A binder for this site on the Rieske 2Fe-2S domain-containing protein of Sulfuracidifex metallicus has to reconcile two kinds of chemistry. Aromatic rings, prolines and aliphatic side chains offer oily surface to cover, but among them lie charged groups that must stay wet or find a partner, and most of the site is built from loops.

The target sequence is: MSHPKVIKVKGFSVITLEKNDKIYAWYSGCPHKRRPLDEAEIDGDTVICPFHGAVFSLITGDMLKPPQSKTPCEGCKLIRVNLEGEPTFEIDPFPVSLPHRK

The starting design, a minibinder of 63 residues, is: PNIEEFEKMDFRNQDDLMFEAVMVAAEIGADPGLSQAEKRRRIDRVKRIYERHLDKIEAMQAQ

The two are predicted to dock like this:
């Protein structure tokens, strides 16, 4: 049984989930007010932002419950990360590579 | 921050820099008012600004 977990990869944190022989990796940053998710509660296949309670799917990245805040988060979703080689962030409409130097 | 604000920020480490760059690029990608070509152009600019900030961090760490 695989559980979601936060790992550090090449200087940044990702939340990983293994399900149905697939590995999903998500950048550990909440799009609502740009808050880190490193310490966020994980409930099944979801992650709960600790700041305003927004809930995101670790399968699709979609926001499942909006934040309890007066600041809306329209179209918010987690950013999927490709971890093969140089980190690549799957940002619409095309993947973005941001090299880490060390 | 928008691209212009991102360009003027200061960073001490690559983790904080990468966080801001990812968030700026994601906001550009989510903007319904931009064509795909405009999104590409602006995200390419974010990547160039990101690399300039990396150079600054390396210069500070060489002291």
């Amino acid at each position: 049984m695989s559980h979601p977990k936060v790992i550090k990869v090449k200087g940044f944190s990702v939340i990983t989930l293994e399900k149905n022989d697939k590995i999903y990796a998500w950048y550990s940053g909440c799009p609502h007010k740009r808050r880190p998710l490193d310490e966020a509660e994980i409930d099944g296949d979801t992650v709960i932002c600790p700041f305003h309670g927004a809930v995101f799917s670790l399968i699709t990245g979609d926001m499942l419950k909006p934040p309890q805040s007066k600041t809306p988060c329209e179209g918010c979703k987690l950013i999927r990360v490709n971890l093969e080689g140089e980190p690549t962030f799957e940002i619409d409409p095309f993947p973005v590579s941001l090299p880490h130097r060390k | 921050p928008n691209i212009e604000e991102f360009e003027k920020m200061d960073f001490r480490n690559q983790d904080d820099l990468m966080f801001e760059a990812v968030m700026v690029a994601a906001e550009i990608g989510a903007d319904p008012g931009l064509s795909q070509a405009e999104k590409r152009r602006r995200i390419d600019r974010v990547k160039r600004i990101y690399e300039r900030h990396l150079d600054k961090i390396e210069a500070m760490q060489a002291q």

All structures and binding effects described here are computed, and it would take experiments to confirm them.

The binder's second helix lies against the target's Phe12, Tyr27, Arg34 and Phe89, while its third follows the target loop from Pro93 to Arg101. Each variant is made from the parent, meaning the best design so far, and its changes are carried forward only if it outperforms that parent.

The first variant changes glutamine 36 to asparagine in the third helix, where the glutamine rests on the target's Pro93. Following this change, the complex shows essentially unchanged predicted binding. The shorter amide still reaches Pro93, which may explain the tie, although binder Glu20 loses its salt bridge to target Arg34.

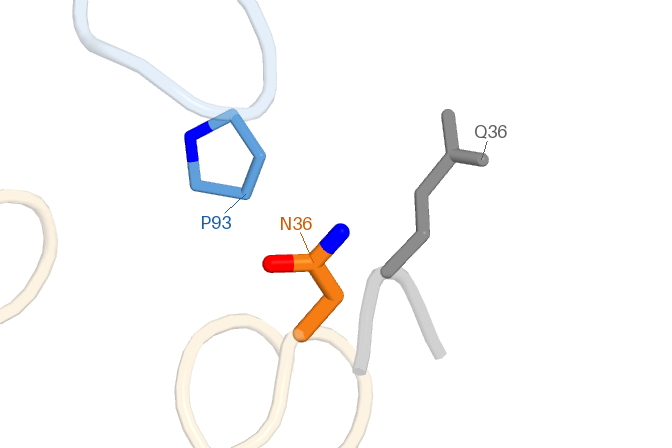
Glutamine 36 to asparagine beside target Pro93, with the old side chain in gray, the new one in orange and the target in blue. Dashes in these pictures mark polar contacts in a single prediction; some don't hold up in repeat predictions, and the text doesn't count them.

Next comes alanine 30 to arginine, at a second-helix position with no lasting target contact. Here's what the change does to this binder: it leaves predicted affinity about where it was. The arginine hydrogen-bonds to the backbone of target Pro31 and lies against target Cys76, but perhaps these contacts only repay the cost of restraining a flexible side chain.

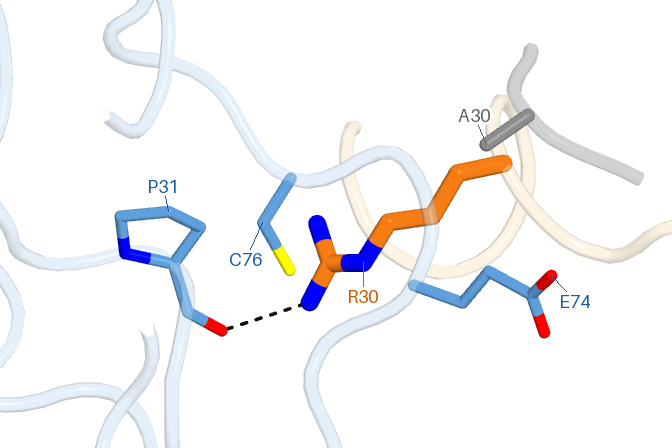
Alanine 30 to arginine, with target Pro31, Glu74 and Cys76.

Another variant pairs alanine 30 to arginine with alanine 26 to glycine, one turn away, where the methyl group grazes the target's Ile79 and Ile91. Carrying both, the binder forms a modelled interaction stronger than the parent's, and it becomes the new parent. Gly26 still only brushes the isoleucines, and Arg30 rests on target Cys76. Elsewhere, binder Phe19 gains target Pro36 and binder Lys39 pairs with target Asp92, while a few other contacts lapse. Since the arginine alone made little difference, the glycine seems to matter, by itself or in combination, perhaps by letting the helix settle differently.

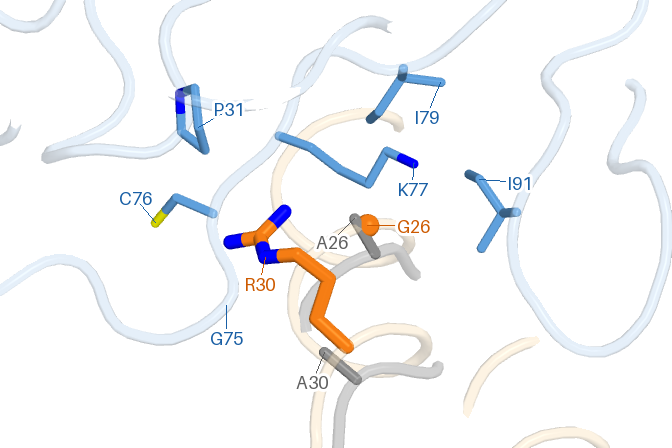
Alanine 26 to glycine and alanine 30 to arginine, with target Pro31, Cys76, Ile79 and Ile91.

In the third helix, lysine 39 to arginine alters the residue that pairs with target Asp92 and touches Pro93. Following the swap, computed binding is about the same. Arginine keeps both contacts, so either positive group appears to serve.

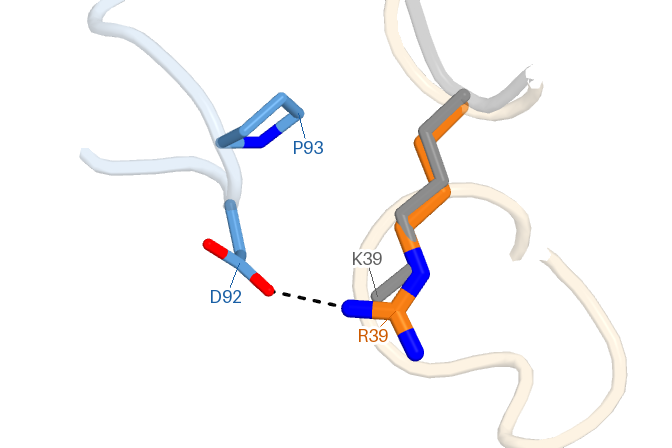
Lysine 39 to arginine, with target Asp92 and Pro93.

Glutamate 20 to tryptophan comes together with lysine 47 to tryptophan. The glutamate, in the second helix, forms a salt bridge with target Arg34, and the lysine, in the third, leans on target Val96. Here's what the pair does: it sharply lowers predicted affinity. Trp20 touches Arg34 without pairing with its charge, Trp47 covers target Val96 and Pro99, and binder Gln14 loses hold of target His100 and Arg101. The bulky rings may disturb the fit, though their effects cannot be separated.

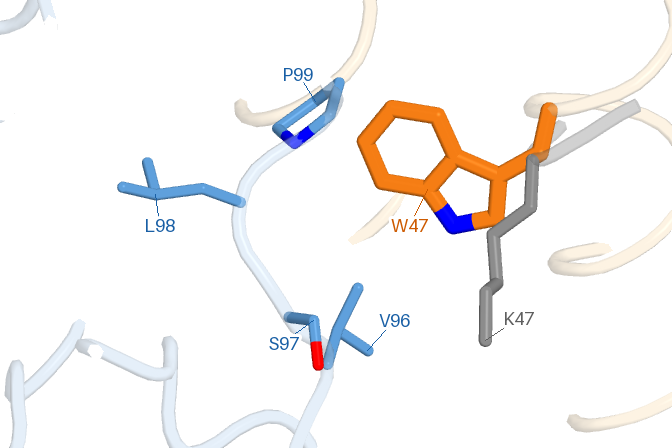
Lysine 47 to tryptophan, with the target loop from Val96 to Pro99.

Glutamate 20 to aspartate shortens that same acid, and is combined with tyrosine 50 to phenylalanine. This third-helix tyrosine lies on target Leu98 and Pro99 and hydrogen-bonds to the proline's backbone. Carrying these changes, the binder is expected to roughly match the parent. Asp20 has no stable contact, while Phe50 keeps the packing without the hydrogen bond, and binder Met18 regains target Phe89. Neither lost polar interaction seems essential.

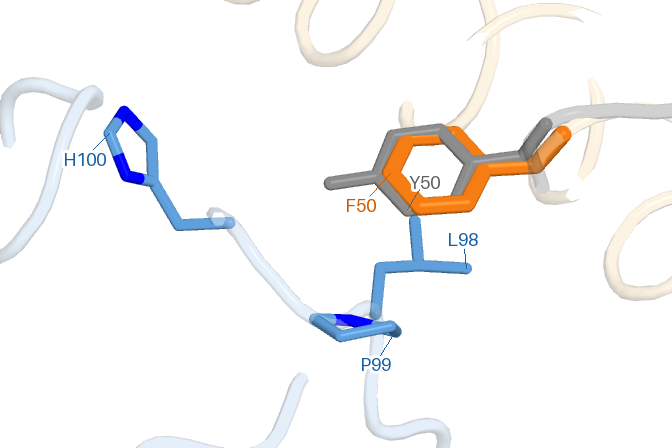
Tyrosine 50 to phenylalanine, with target Leu98, Pro99 and His100.

The next variant makes valine 22 to tyrosine and leucine 54 to arginine its two changes. The valine, in the second helix, sits against target Tyr27 and Phe89, and the leucine, in the third, against target Arg101. Following these changes, the complex shows greatly impaired predicted binding. The binder shifts, with Tyr22 now on target Ile79 and Arg54 on target Pro99. The ring may not fit the valine's space, or the new positive charge may be unwelcome near Arg101.

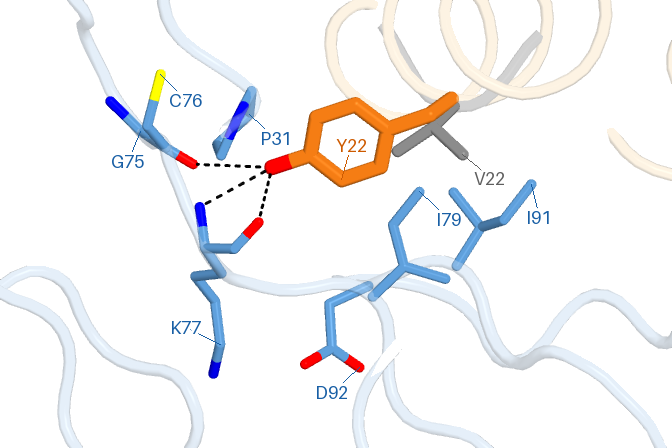
Valine 22 to tyrosine in superimposed binders, with target residues including Pro31, Ile79 and Ile91.

Isoleucine 43 to arginine and aspartate 44 to serine alter neighbors in the third helix. The isoleucine presses on target Phe94, which the aspartate only skims. Here's what these changes do: they cut predicted affinity severely. The binder cannot be placed reliably, so its new contacts are unknown. Putting a charge where a branched hydrocarbon met an aromatic ring is a plausible cause, but the serine may contribute.

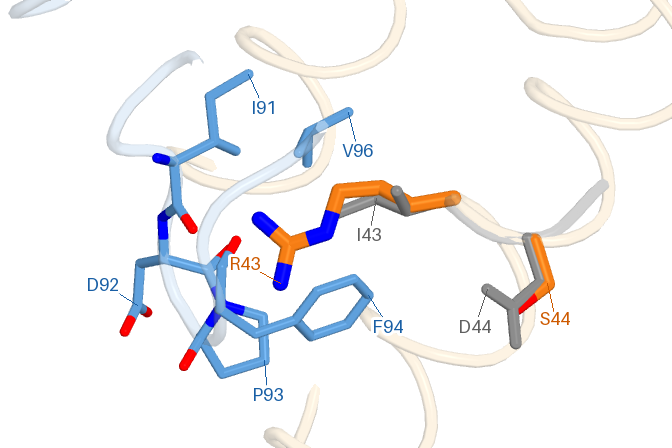
Isoleucine 43 to arginine and aspartate 44 to serine, overlaid on the parent near target Pro93, Phe94 and Val96.

In the second helix, phenylalanine 19 to tyrosine accompanies methionine 23 to valine. Both original residues touch target Tyr27, Gly29 and Arg34, and the phenylalanine also reaches Arg35 and Pro36. Carrying the pair, the binder forms a far weaker predicted interaction than the parent. No trustworthy bound arrangement emerges. The added hydroxyl may lack room or a partner, and valine, shorter and less comfortable in a helix, may leave a gap.

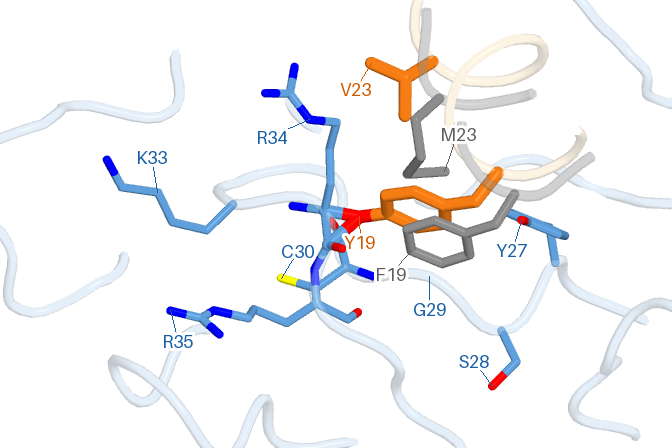
Phenylalanine 19 to tyrosine and methionine 23 to valine, with target residues including Tyr27, Gly29 and Arg34.

Methionine 23 to tryptophan is then tried alone, on the same patch of target Tyr27, Gly29 and Arg34. Following this change, modelled binding is much poorer. The tryptophan keeps those contacts and adds target Cys30, Pro31 and Ile79, but binder Phe19 loses target Gly29 and Pro36. The large ring probably crowds its neighbor, a reminder that touching more residues need not mean fitting better.

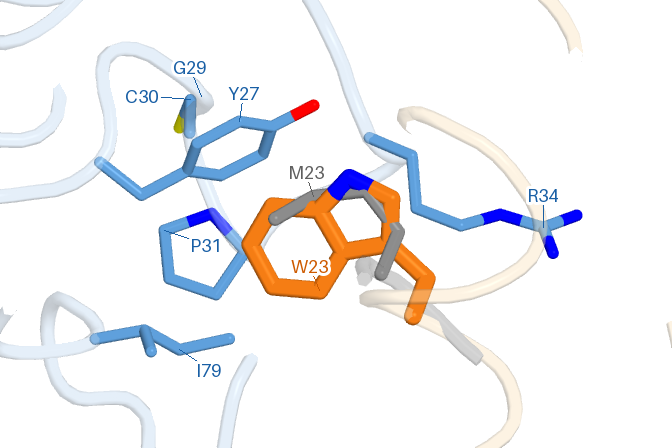
Methionine 23 to tryptophan, with target Tyr27, Gly29, Cys30, Pro31, Arg34 and Ile79.

Phenylalanine 19 to tryptophan and tyrosine 50 to tryptophan enlarge a ring on each helix, the first by target Tyr27 and Arg34, the second by target Leu98 and Pro99. Here's what that does to the binder: it lowers computed affinity. The binder repositions, with Trp19 reaching target Pro31 and Ile79, and Trp50 moving to target Phe89, Ile91 and Val96. Binder Gln14 lets go of target His100 and Arg101. One or both rings seem too large for the original arrangement.

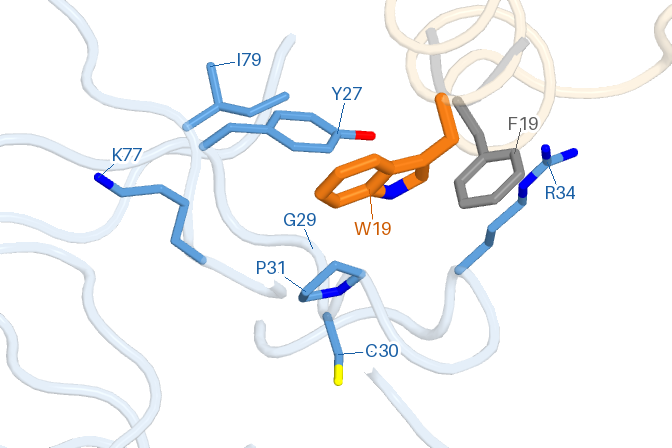
Phenylalanine 19 to tryptophan in superimposed binders, with target Tyr27, Pro31, Arg34 and Ile79.

Lysine 47 to tyrosine replaces the third-helix side chain that leans on target Val96. Carrying it, the binder is predicted to hold the target more weakly than the parent does. The tyrosine leaves Val96 for target Leu98 and Pro99, and binder Asp15 gains a hydrogen bond to target His100. These contacts do not readily explain the loss, though a flexible, positive side chain may suit this position better than a ring.

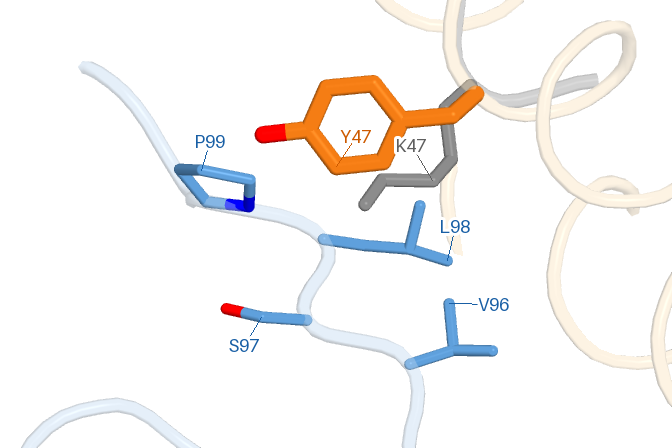
Lysine 47 to tyrosine, with the target loop from Val96 to Pro99.

Valine 24 to arginine alters a second-helix residue in only glancing contact with target Arg34. Following this change, the complex shows improved predicted binding, and the variant becomes the parent. Arg24 lies against Arg34, bringing like charges close, and binder Glu20 loses its salt bridge to that target residue. Charge alone would suggest a penalty, so the longer side chain's packing may outweigh the repulsion.

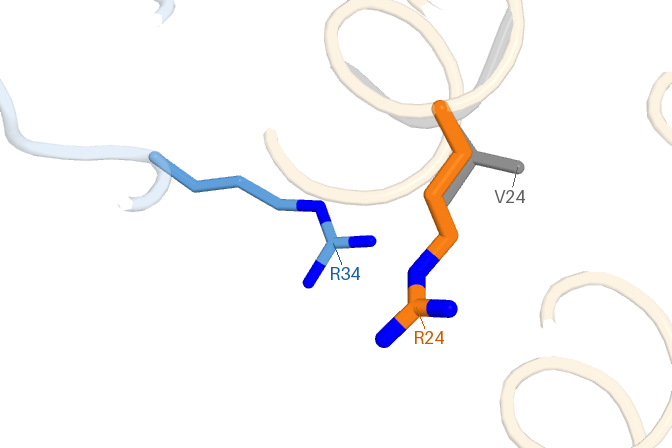
Valine 24 to arginine, with target Arg34.

Methionine 18 to glutamine is now combined with lysine 47 to aspartate. The methionine, in the second helix, nestles among target Phe12, Leu98 and His100, while the lysine touches target Val96. Here's what the combination does: it lowers expected affinity drastically. There is no dependable placement from which to read contacts. Both changes put polar atoms where hydrocarbon met the target, and this variant alone cannot say which is costly.

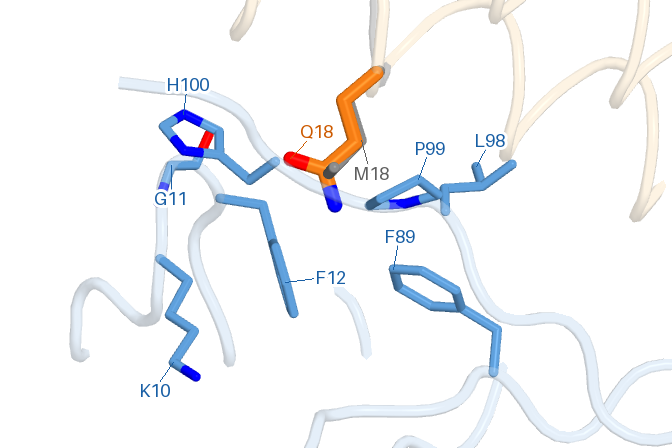
Methionine 18 to glutamine, overlaid on the parent near target Phe12, Leu98 and His100.

Glutamate 27 to aspartate shortens a second-helix acid that forms a salt bridge with target Arg34. Carrying the aspartate, the binder forms a computed interaction on a par with the parent's. The bridge survives, suggesting that either length of acid can reach.

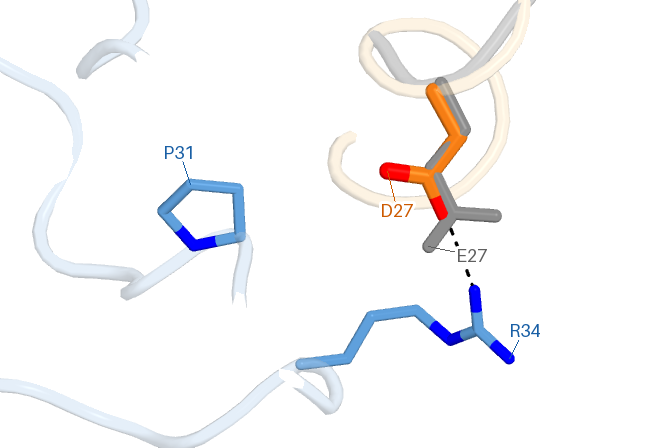
Glutamate 27 to aspartate, with target Pro31 and Arg34.

Methionine 18 to glutamine returns, this time with arginine 48 to alanine. The methionine touches target Phe12, Leu98 and His100, whereas the third-helix arginine has no consistent target contact. Following these changes, predicted binding improves, and both pass into a new parent. Gln18 keeps Phe12 and His100 and hydrogen-bonds to the Leu98 backbone, while Ala48 stays clear of the target. Binder Tyr50 also bonds to that backbone, and binder Asp15 to His100. This polar network may account for the gain, although an effect of helix-favoring alanine cannot be excluded. It also makes Asp47 the likelier cause of the earlier loss.

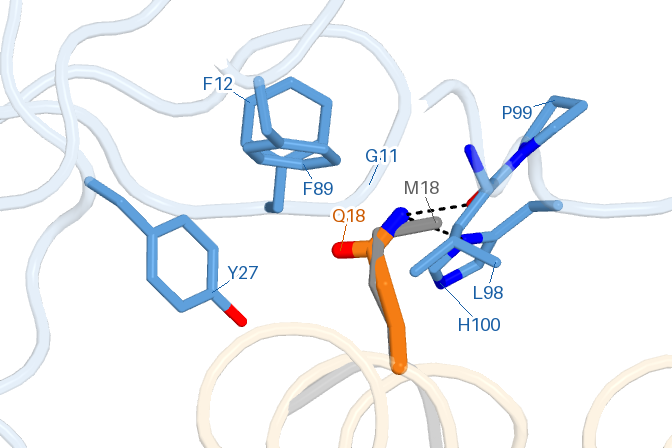
Methionine 18 to glutamine, with target residues including Phe12, Leu98 and His100.

Glutamate 20 to threonine and arginine 24 to tyrosine both fall near target Arg34, which the glutamate now only grazes and the binder's arginine lies against. Here's what they do: they keep predicted affinity about level. Thr20 makes no regular contact, and Tyr24 rests on Arg34 without the like charge. This fits the idea that position 24 contributes mainly through packing.

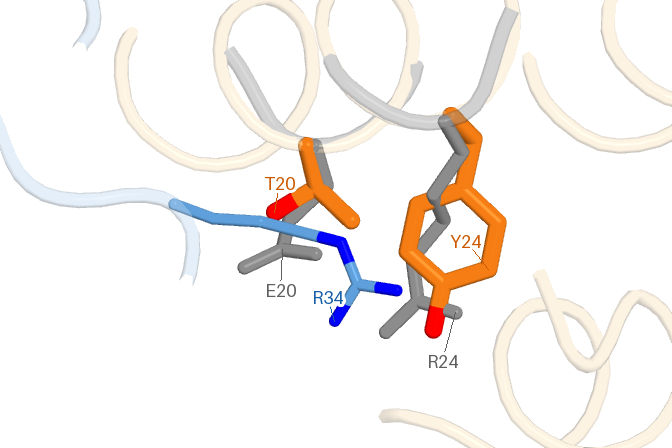
Glutamate 20 to threonine and arginine 24 to tyrosine, with target Arg34.

The best design therefore carries methionine 18 to glutamine, valine 24 to arginine, alanine 26 to glycine, alanine 30 to arginine and arginine 48 to alanine. It is predicted to bind far better than the starting design, and its interface is modelled with confidence.

Its sequence is: PNIEEFEKMDFRNQDDLQFEAVMRAGEIGRDPGLSQAEKRRRIDRVKAIYERHLDKIEAMQAQ

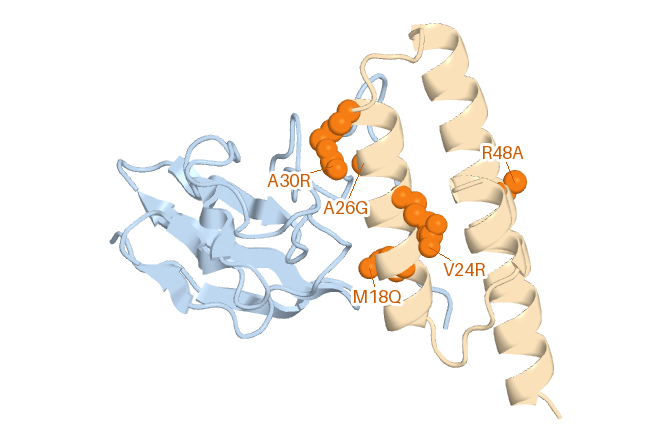
The whole final complex, with the target in pale blue, the binder in pale orange and the side chains that differ from the start as orange spheres.

The predictions favor a binder whose second helix lays moderately sized nonpolar side chains, Phe19, Val22 and Met23, around target Tyr27. Beside target Arg34 they favor a large side chain at binder position 24, arginine or apparently tyrosine, and accept either acid at 27, while the acid at 20 looks dispensable. Binder Gly26 with Arg30 is a favored pair, as is Gln18 with Ala48, the glutamine offering a hydrogen bond to the target's loop backbone.

Along that loop, the predictions support keeping the binder's lysine or arginine at 39, isoleucine at 43, lysine at 47, and tyrosine or phenylalanine at 50. They count against tryptophan at 23 and tyrosine at 47. Less certainly, because the changes came in pairs, they also discourage larger rings at 19, 22 and 50, valine at 23, arginine at 43 or 54, tryptophan at 20 or 47, and aspartate at 47.